# A nanobody against an aminoglycoside phosphotransferase domain

The target is an aminoglycoside phosphotransferase domain-containing protein from Actinomycetes, possibly represented here by a single domain.

Target sequence: MNDQLFGELLAVAASVLPGEDMDGATLARGGSHEVVLLPGRAAVRVARSPTAAAALPRRTELLRRLAGLGLPFTVPVPLSDVTEVAGRTAVALSCAAWLERTAGWEPPAA

Starting nanobody: QVQLVESGGGSVQAGGSLRLSCAASGNISSLRVMGWFRQGPGKEREGVASIVTRTGTPYYTDSVKGRFTISQDNAKNTIYLQMNSLKPEDTAMYFCAGAARFGSSLMNPASYKYWGRGTQVTVSS

This is the structural model for those sequences.
Amino acid sequence: MNDQLFGELLAVAASVLPGEDMDGATLARGGSHEVVLLPGRAAVRVARSPTAAAALPRRTELLRRLAGLGLPFTVPVPLSDVTEVAGRTAVALSCAAWLERTAGWEPPAA
Amino acid sequence: QVQLVESGGGSVQAGGSLRLSCAASGNISSLRVMGWFRQGPGKEREGVASIVTRTGTPYYTDSVKGRFTISQDNAKNTIYLQMNSLKPEDTAMYFCAGAARFGSSLMNPASYKYWGRGTQVTVSS
């Protein structure tokens, strides 16, 4: 693991979730995103490419719509706007057990 | 421990407005989400609006979108619900809720640990 990269992604996560403790943070990698995991608290998804960054707002909006439906099962809920920090595009999501185990999952394109 | 105290309820004619307040005290730095829930006669408690305290991100149930606005004042540790264009079906006991962890849904009452005692809102036709 690149310690410099992890440190950069931690700083992005801290900016997206102001005041959140980064204790216990880990890095997971998906196809389109790096994920800073705060187990049991949140996940910060950081786009790995310009293409992923360009798609992130639309994918996040799909999650917002799902969160508004009051579903009886766990889905990631956006906890922030999609934010650009230090040249990276990121968003915070609520932490779900399956997200921690499948850190690359994205909702289907609409 | 967190204590939540609602205020601002009352009676109003349809089309009117009310503003609810919820003051949080105790270990409030641990709160990550706060919200408003309501329970009407013969109905189950339902989510109305929630706010992610650290980012200000709001969520609303469909029936109140465009009419209600949730907001916060971190300096006073208070959240508000501005309720405009009130309808008789908005009549309910309104509860403030809070949680130190994000649950499965920001609109599900089971995701919230701390609760106020409620404030009554009555909308007459």

The site is mostly loops, including target residues L17 to D21, T74 and V77 to D81, bordered by helix residues V16 and R64 and strand residues R41, A42 and S94. Numbering is sequential along each chain and follows no antibody scheme. All structures and outcomes come from comparing computed models, and none is measured.

## CDR1 and CDR2

Binder T55 hydrogen bonds to the backbone of target L79 and rests against S80. What follows from T to N at position 55?

Prediction: The candidate ranks much lower, and the model cannot place it reliably. Asparagine can also donate a hydrogen bond, but its longer reach may not suit this backbone.

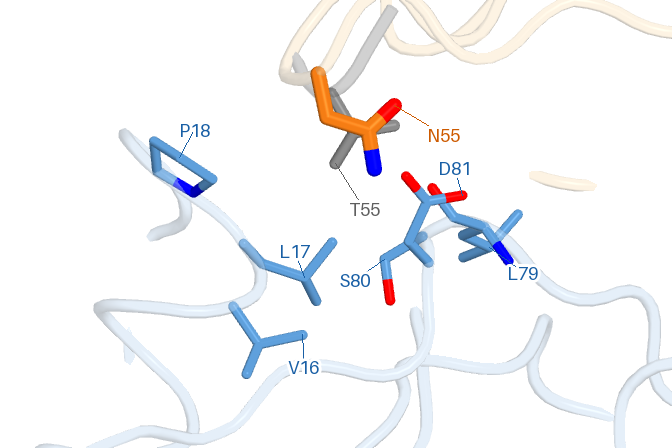
T to N at position 55, overlaid on the earlier pose near target L79 and S80, with the old side chain gray, the new one orange and target residues blue. Each close-up shows one of several predicted models, with close polar atoms joined by dashes; the discussion ignores those that don't recur across predictions.

Binder R32, in CDR1, forms a salt bridge with target E20. How does R to K at position 32 fare?

Prediction: Predicted affinity is much lower, with no dependable binding arrangement. Positive charge alone seems insufficient, so arginine's length and broad guanidinium group may matter.

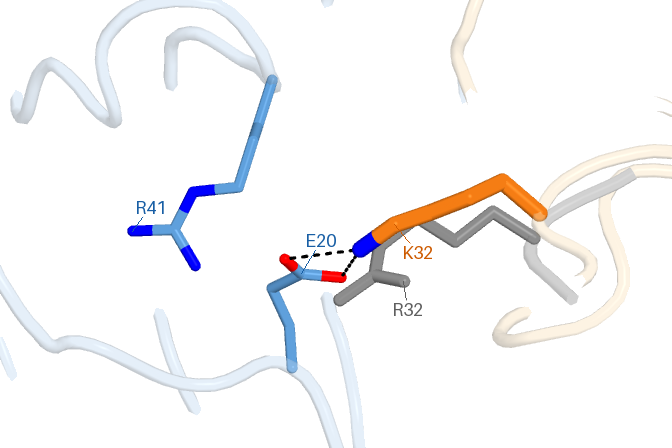
R to K at position 32, near target E20 and R41.

What about R to G at position 32, replacing the same partner of target E20?

Prediction: It ranks lower. G32 makes no lasting target contact, and the lost salt bridge probably accounts for the drop. Why lysine costs more than glycine is unexplained.

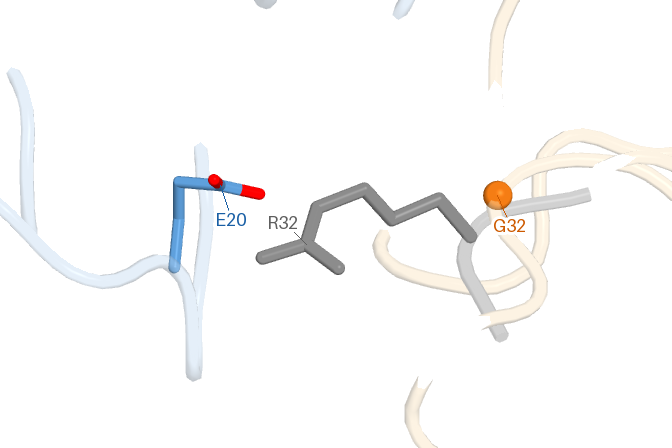
R to G at position 32, near target E20.

Binder R54 meets target G19 and forms a salt bridge with E20. Binder Y59 lies against A67 and V77 and hydrogen bonds to the P78 backbone, while binder S105 grazes G70. What do R to K at position 54, Y to D at position 59 and S to D at position 105 do together?

Prediction: The candidate ranks far lower, and its placement is uncertain. Trading a packed ring for a short, charged group could be costly, but no mutation can be singled out.

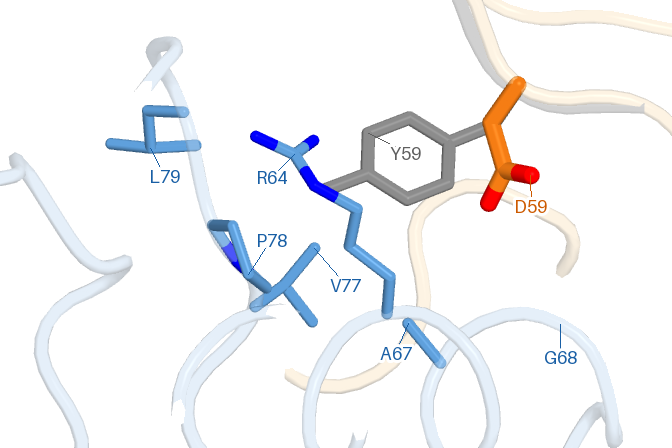
Y to D at position 59, overlaid on the earlier pose near target A67, V77 and P78.

Binder T57 sits against target L79 and hydrogen bonds to its backbone. What is the effect of T to F at position 57?

Prediction: Predicted affinity is about the same, so the starting design remains the running best. F57 gives up the hydrogen bond but covers target L79, S80 and D81. Binder Y59 reaches R64, while binder R54 stops packing against G19. These gains and losses may cancel.

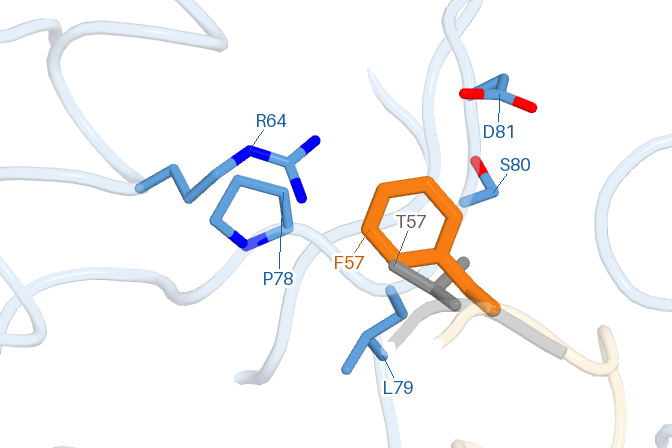
T to F at position 57, near target L79, S80 and D81.

## CDR3 and the neighboring CDR2

Binder L106, in CDR3, leans on target V77. Where does L to Y at position 106 rank?

Prediction: It ranks higher and becomes the running best. Y106 keeps the V77 contact, and binder F102 now touches E20, although binder R54 loses its hydrogen bond to the G19 backbone. The ring may help seat CDR3, but the contacts give no clear explanation.

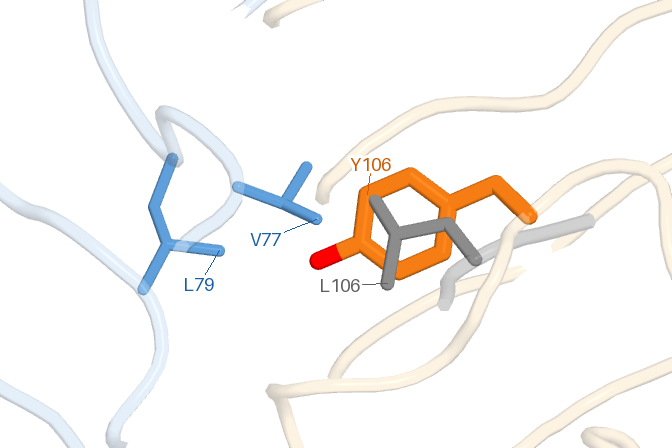
L to Y at position 106, near target V77 and L79.

Binder F102 lies against target E20, A42 and L79. What comes of F to Y at position 102?

Prediction: Predicted affinity is higher, and the mutation is carried forward. Y102 hydrogen bonds to E20 and packs against R41, A42 and L79. The hydroxyl likely satisfies the nearby carboxylate while the ring preserves the nonpolar contacts.

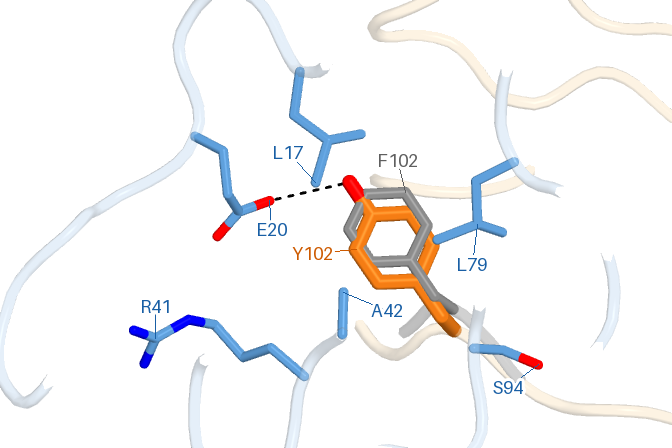
F to Y at position 102, near target E20, R41, A42 and L79.

With Y102 and Y106 present, binder T55 touches target L79 and S80 and still bonds to the L79 backbone. How does T to N at position 55 do here?

Prediction: It again ranks far lower, without a trustworthy placement. The changes in CDR3 apparently do not relax the need for threonine's geometry.

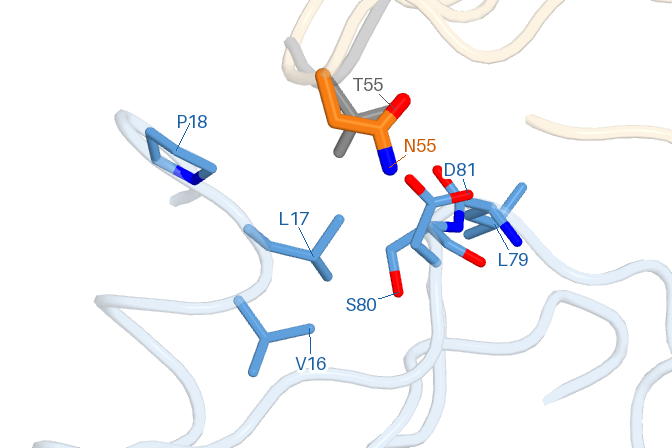
T to N at position 55, overlaid on the earlier pose near target L79 and S80.

Binder T57 still touches target L79 and bonds to its backbone. What happens with T to V at position 57?

Prediction: This candidate ranks higher and is the new running best. V57 nestles against L79 and S80, and binder Y59 gains contact with R64. As with phenylalanine, the hydrogen bond is dispensable, and a smaller nonpolar group may fit more comfortably than the ring.

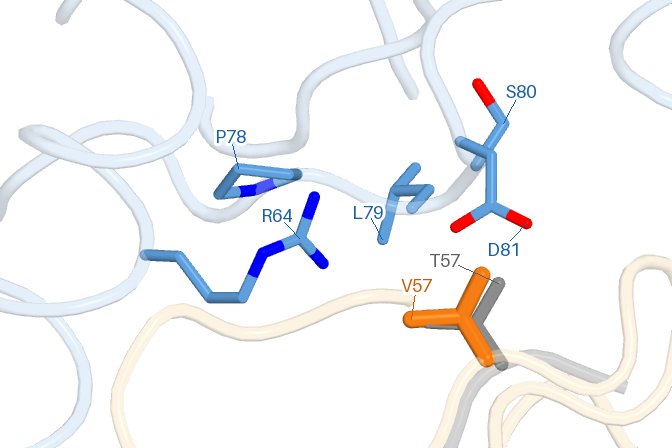
T to V at position 57, near target L79 and S80.

The backbone of binder G103 hydrogen bonds to target S94. What does G to Q at position 103 do?

Prediction: The rank is essentially unchanged, and glycine stays. Q103 loses the bond and only brushes V77 and S94, suggesting that this position contributes little.

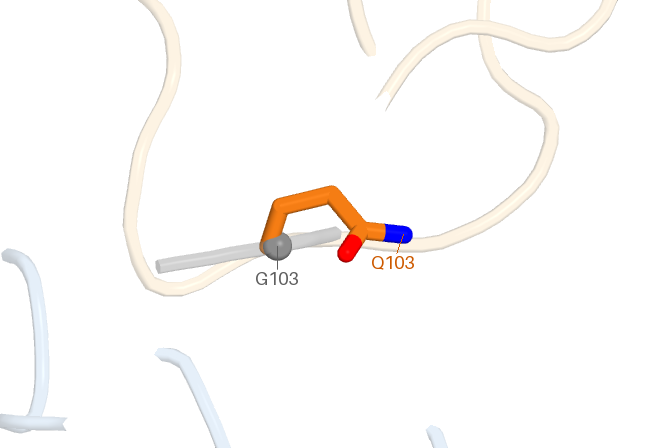
G to Q at position 103, with no target residue close enough to be drawn.

Binder V57 touches target L79 and S80, binder G103 bonds to S94, and binder Y106 contacts V77 and L79. How do V to L at position 57, G to A at position 103 and Y to L at position 106 fare together?

Prediction: Predicted affinity is higher, and all three enter the running best. L57 spans target R64, P78, L79 and S80, and the backbone of binder P58 hydrogen bonds to R64. A103 just skims V77 and S94, while L106 keeps only V77. Broader packing by L57 is a plausible cause, but its share is not isolated.

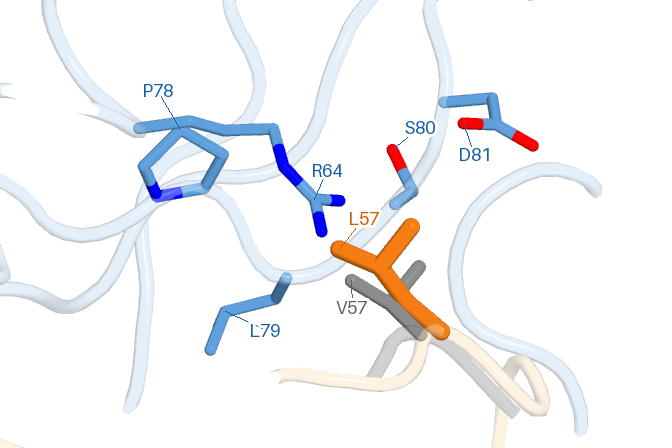
V to L at position 57, near target R64, P78, L79 and S80.

Binder L57 now lies across target R64, P78, L79 and S80. What follows from L to P at position 57?

Prediction: The candidate ranks much lower. P57 retains only L79 and S80. Binder R54 loses target G19 and E20, salt bridge included, despite new packing of binder R32 on E20 and binder T55 on L17 and P18. A rigid proline next to P58 probably reshapes CDR2.

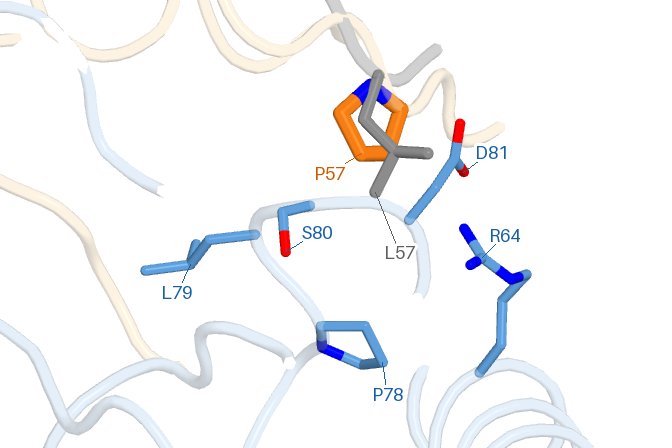
L to P at position 57, near target R64, P78, L79 and S80.

## Around target E20, V77 and L79

Binder R54 touches target G19 and pairs with E20, and binder T55 bonds to the L79 backbone. Binder Y102 bonds to E20 and rests on A42 and L79. What results from R to I at position 54, T to A at position 55 and Y to W at position 102?

Prediction: Predicted affinity is far lower, and the model finds no convincing complex. Each mutation removes a polar group that bonded to the target, so any of them could contribute.

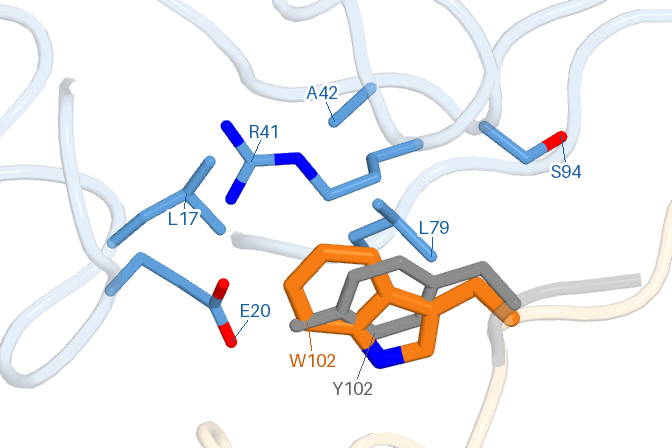
Y to W at position 102, near target E20, A42 and L79.

Binder R54 and Y102 both engage target E20, while binder L57 covers R64 and P78 to S80. What about R to K at position 54, L to V at position 57 and Y to D at position 102?

Prediction: The combination ranks much lower. K54 keeps the salt bridge and bonds to the G19 backbone, and binder R101 reaches target R41. However, V57 touches only S80, and D102 has no persistent contact. Lost packing and repulsion between D102 and E20 are possible causes that cannot be separated.

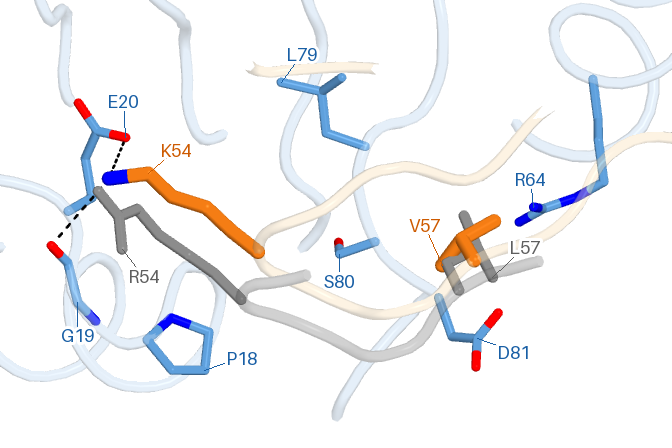
L to V at position 57 and R to K at position 54, near target G19, E20 and S80.

Binder L106 rests on target V77. How does L to I at position 106 compare?

Prediction: The two rank about equally, and leucine stays. I106 also meets V77, and binder Y102 picks up R41. Either nonpolar isomer seems adequate here.

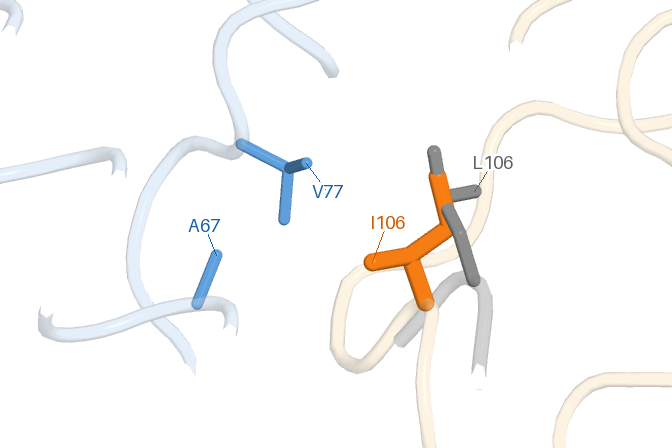
L to I at position 106, near target A67 and V77.

Binder R54 pairs with target E20, binder T55 bonds to the L79 backbone, and binder S104 touches T74. Where do R to K at position 54, T to V at position 55 and S to L at position 104 leave the design?

Prediction: It ranks far lower. K54 makes only glancing contact with P18, G19 and E20, V55 touches L17 and S80, and L104 stays on T74. Losing both the salt bridge and the backbone bond may explain this, though individual effects are unresolved.

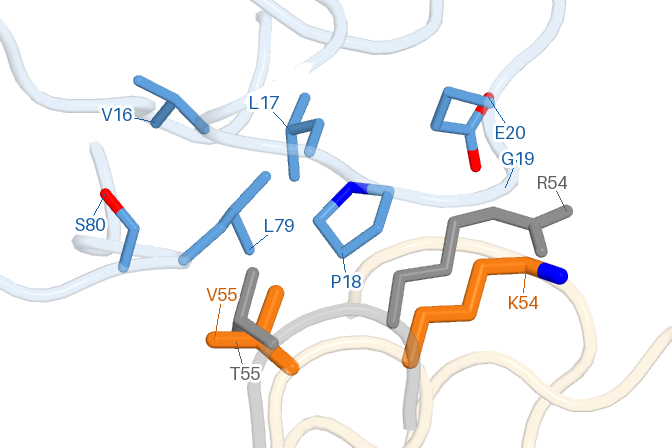
T to V at position 55 and R to K at position 54, near target L17, E20, L79 and S80.

Binder R54 lies against target G19 and E20, forming a salt bridge with the latter. What does R to K at position 54 do alone?

Prediction: Predicted affinity holds about level, and arginine stays. K54 loses the salt bridge but touches both residues and bonds to the G19 backbone, while binder R32 and Y102 reach R41. This suggests that the earlier combinations containing K54 owe their drops to the accompanying mutations, or to their interplay with it.

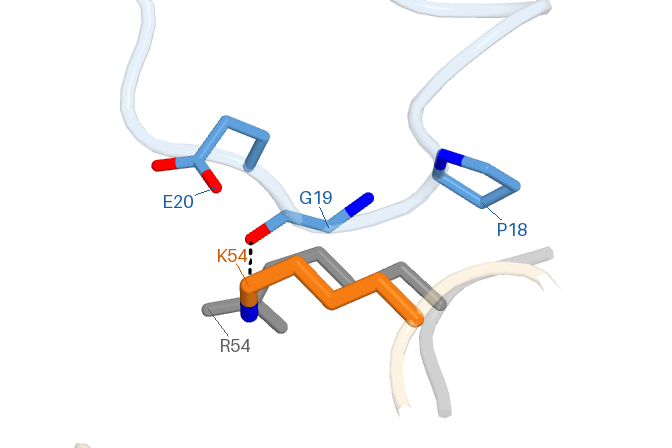
R to K at position 54, near target P18, G19 and E20.

Binder T55 touches target L79 and S80 and bonds to the L79 backbone. What is the effect of T to I at position 55?

Prediction: Predicted affinity is much lower. I55 keeps only S80, and binder R54 trades its packing on G19 and E20 for a bond to the G19 backbone. Isoleucine branches like threonine but lacks the hydroxyl that probably anchors the loop.

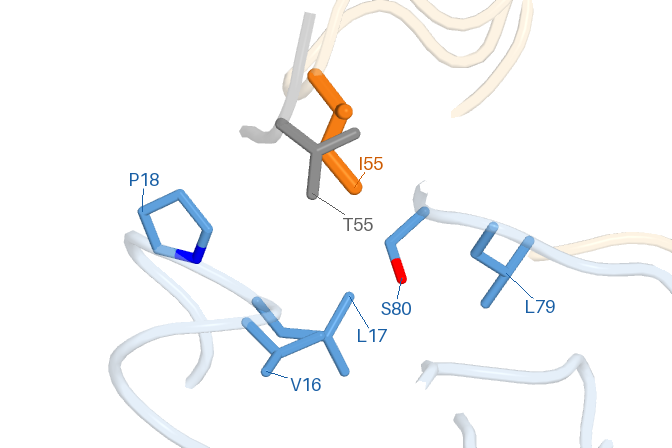
T to I at position 55, near target L17, L79 and S80.

Binder Y102 bonds to target E20 and packs against A42 and L79. How does Y to M at position 102 fare?

Prediction: It ranks lower and is not kept. M102 touches only L79, probably because it offers neither a broad ring nor a hydroxyl for E20.

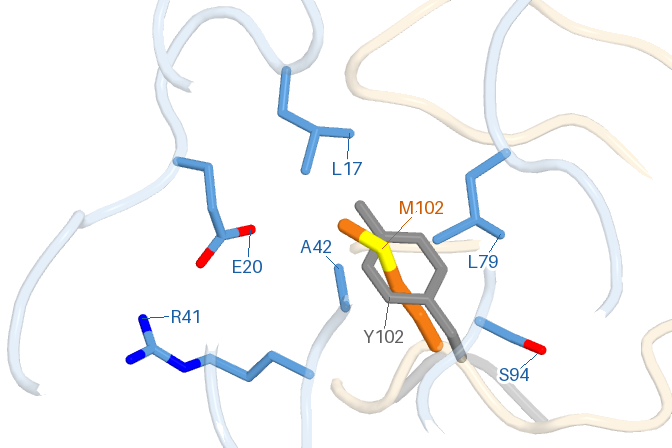
Y to M at position 102, near target E20, A42 and L79.

## The whole interface

The best design overall carries T to L at position 57, F to Y at position 102 and G to A at position 103. It ranks far higher than the start, and its interface is modelled with confidence.

Final nanobody: QVQLVESGGGSVQAGGSLRLSCAASGNISSLRVMGWFRQGPGKEREGVASIVTRTGLPYYTDSVKGRFTISQDNAKNTIYLQMNSLKPEDTAMYFCAGAARYASSLMNPASYKYWGRGTQVTVSS

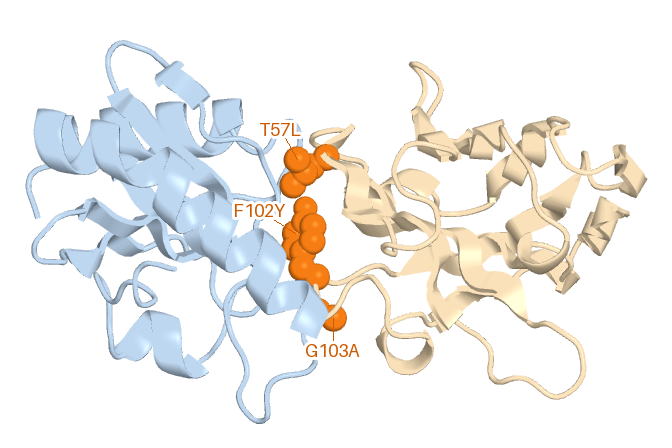
The final complex, with the target pale blue, the binder pale orange and side chains that differ from the start as orange spheres.

The predictions favor a binder that holds both target E20 and the stretch around L79. Near E20, they favor arginine at binder position 32, tyrosine at 102, and arginine or lysine at 54. Along the L79 stretch, they favor threonine at 55 to bond with the backbone and a medium-sized aliphatic residue at 57. Binder V52 also packs against L79 and binder Y59 against R64 and V77, though neither is varied alone.

Position 106 accepts leucine, isoleucine or tyrosine against target V77, and position 103 appears tolerant. The predictions argue against replacing R32 or T55, even with similar residues, against proline at 57, and against giving up the ring and hydroxyl at 102.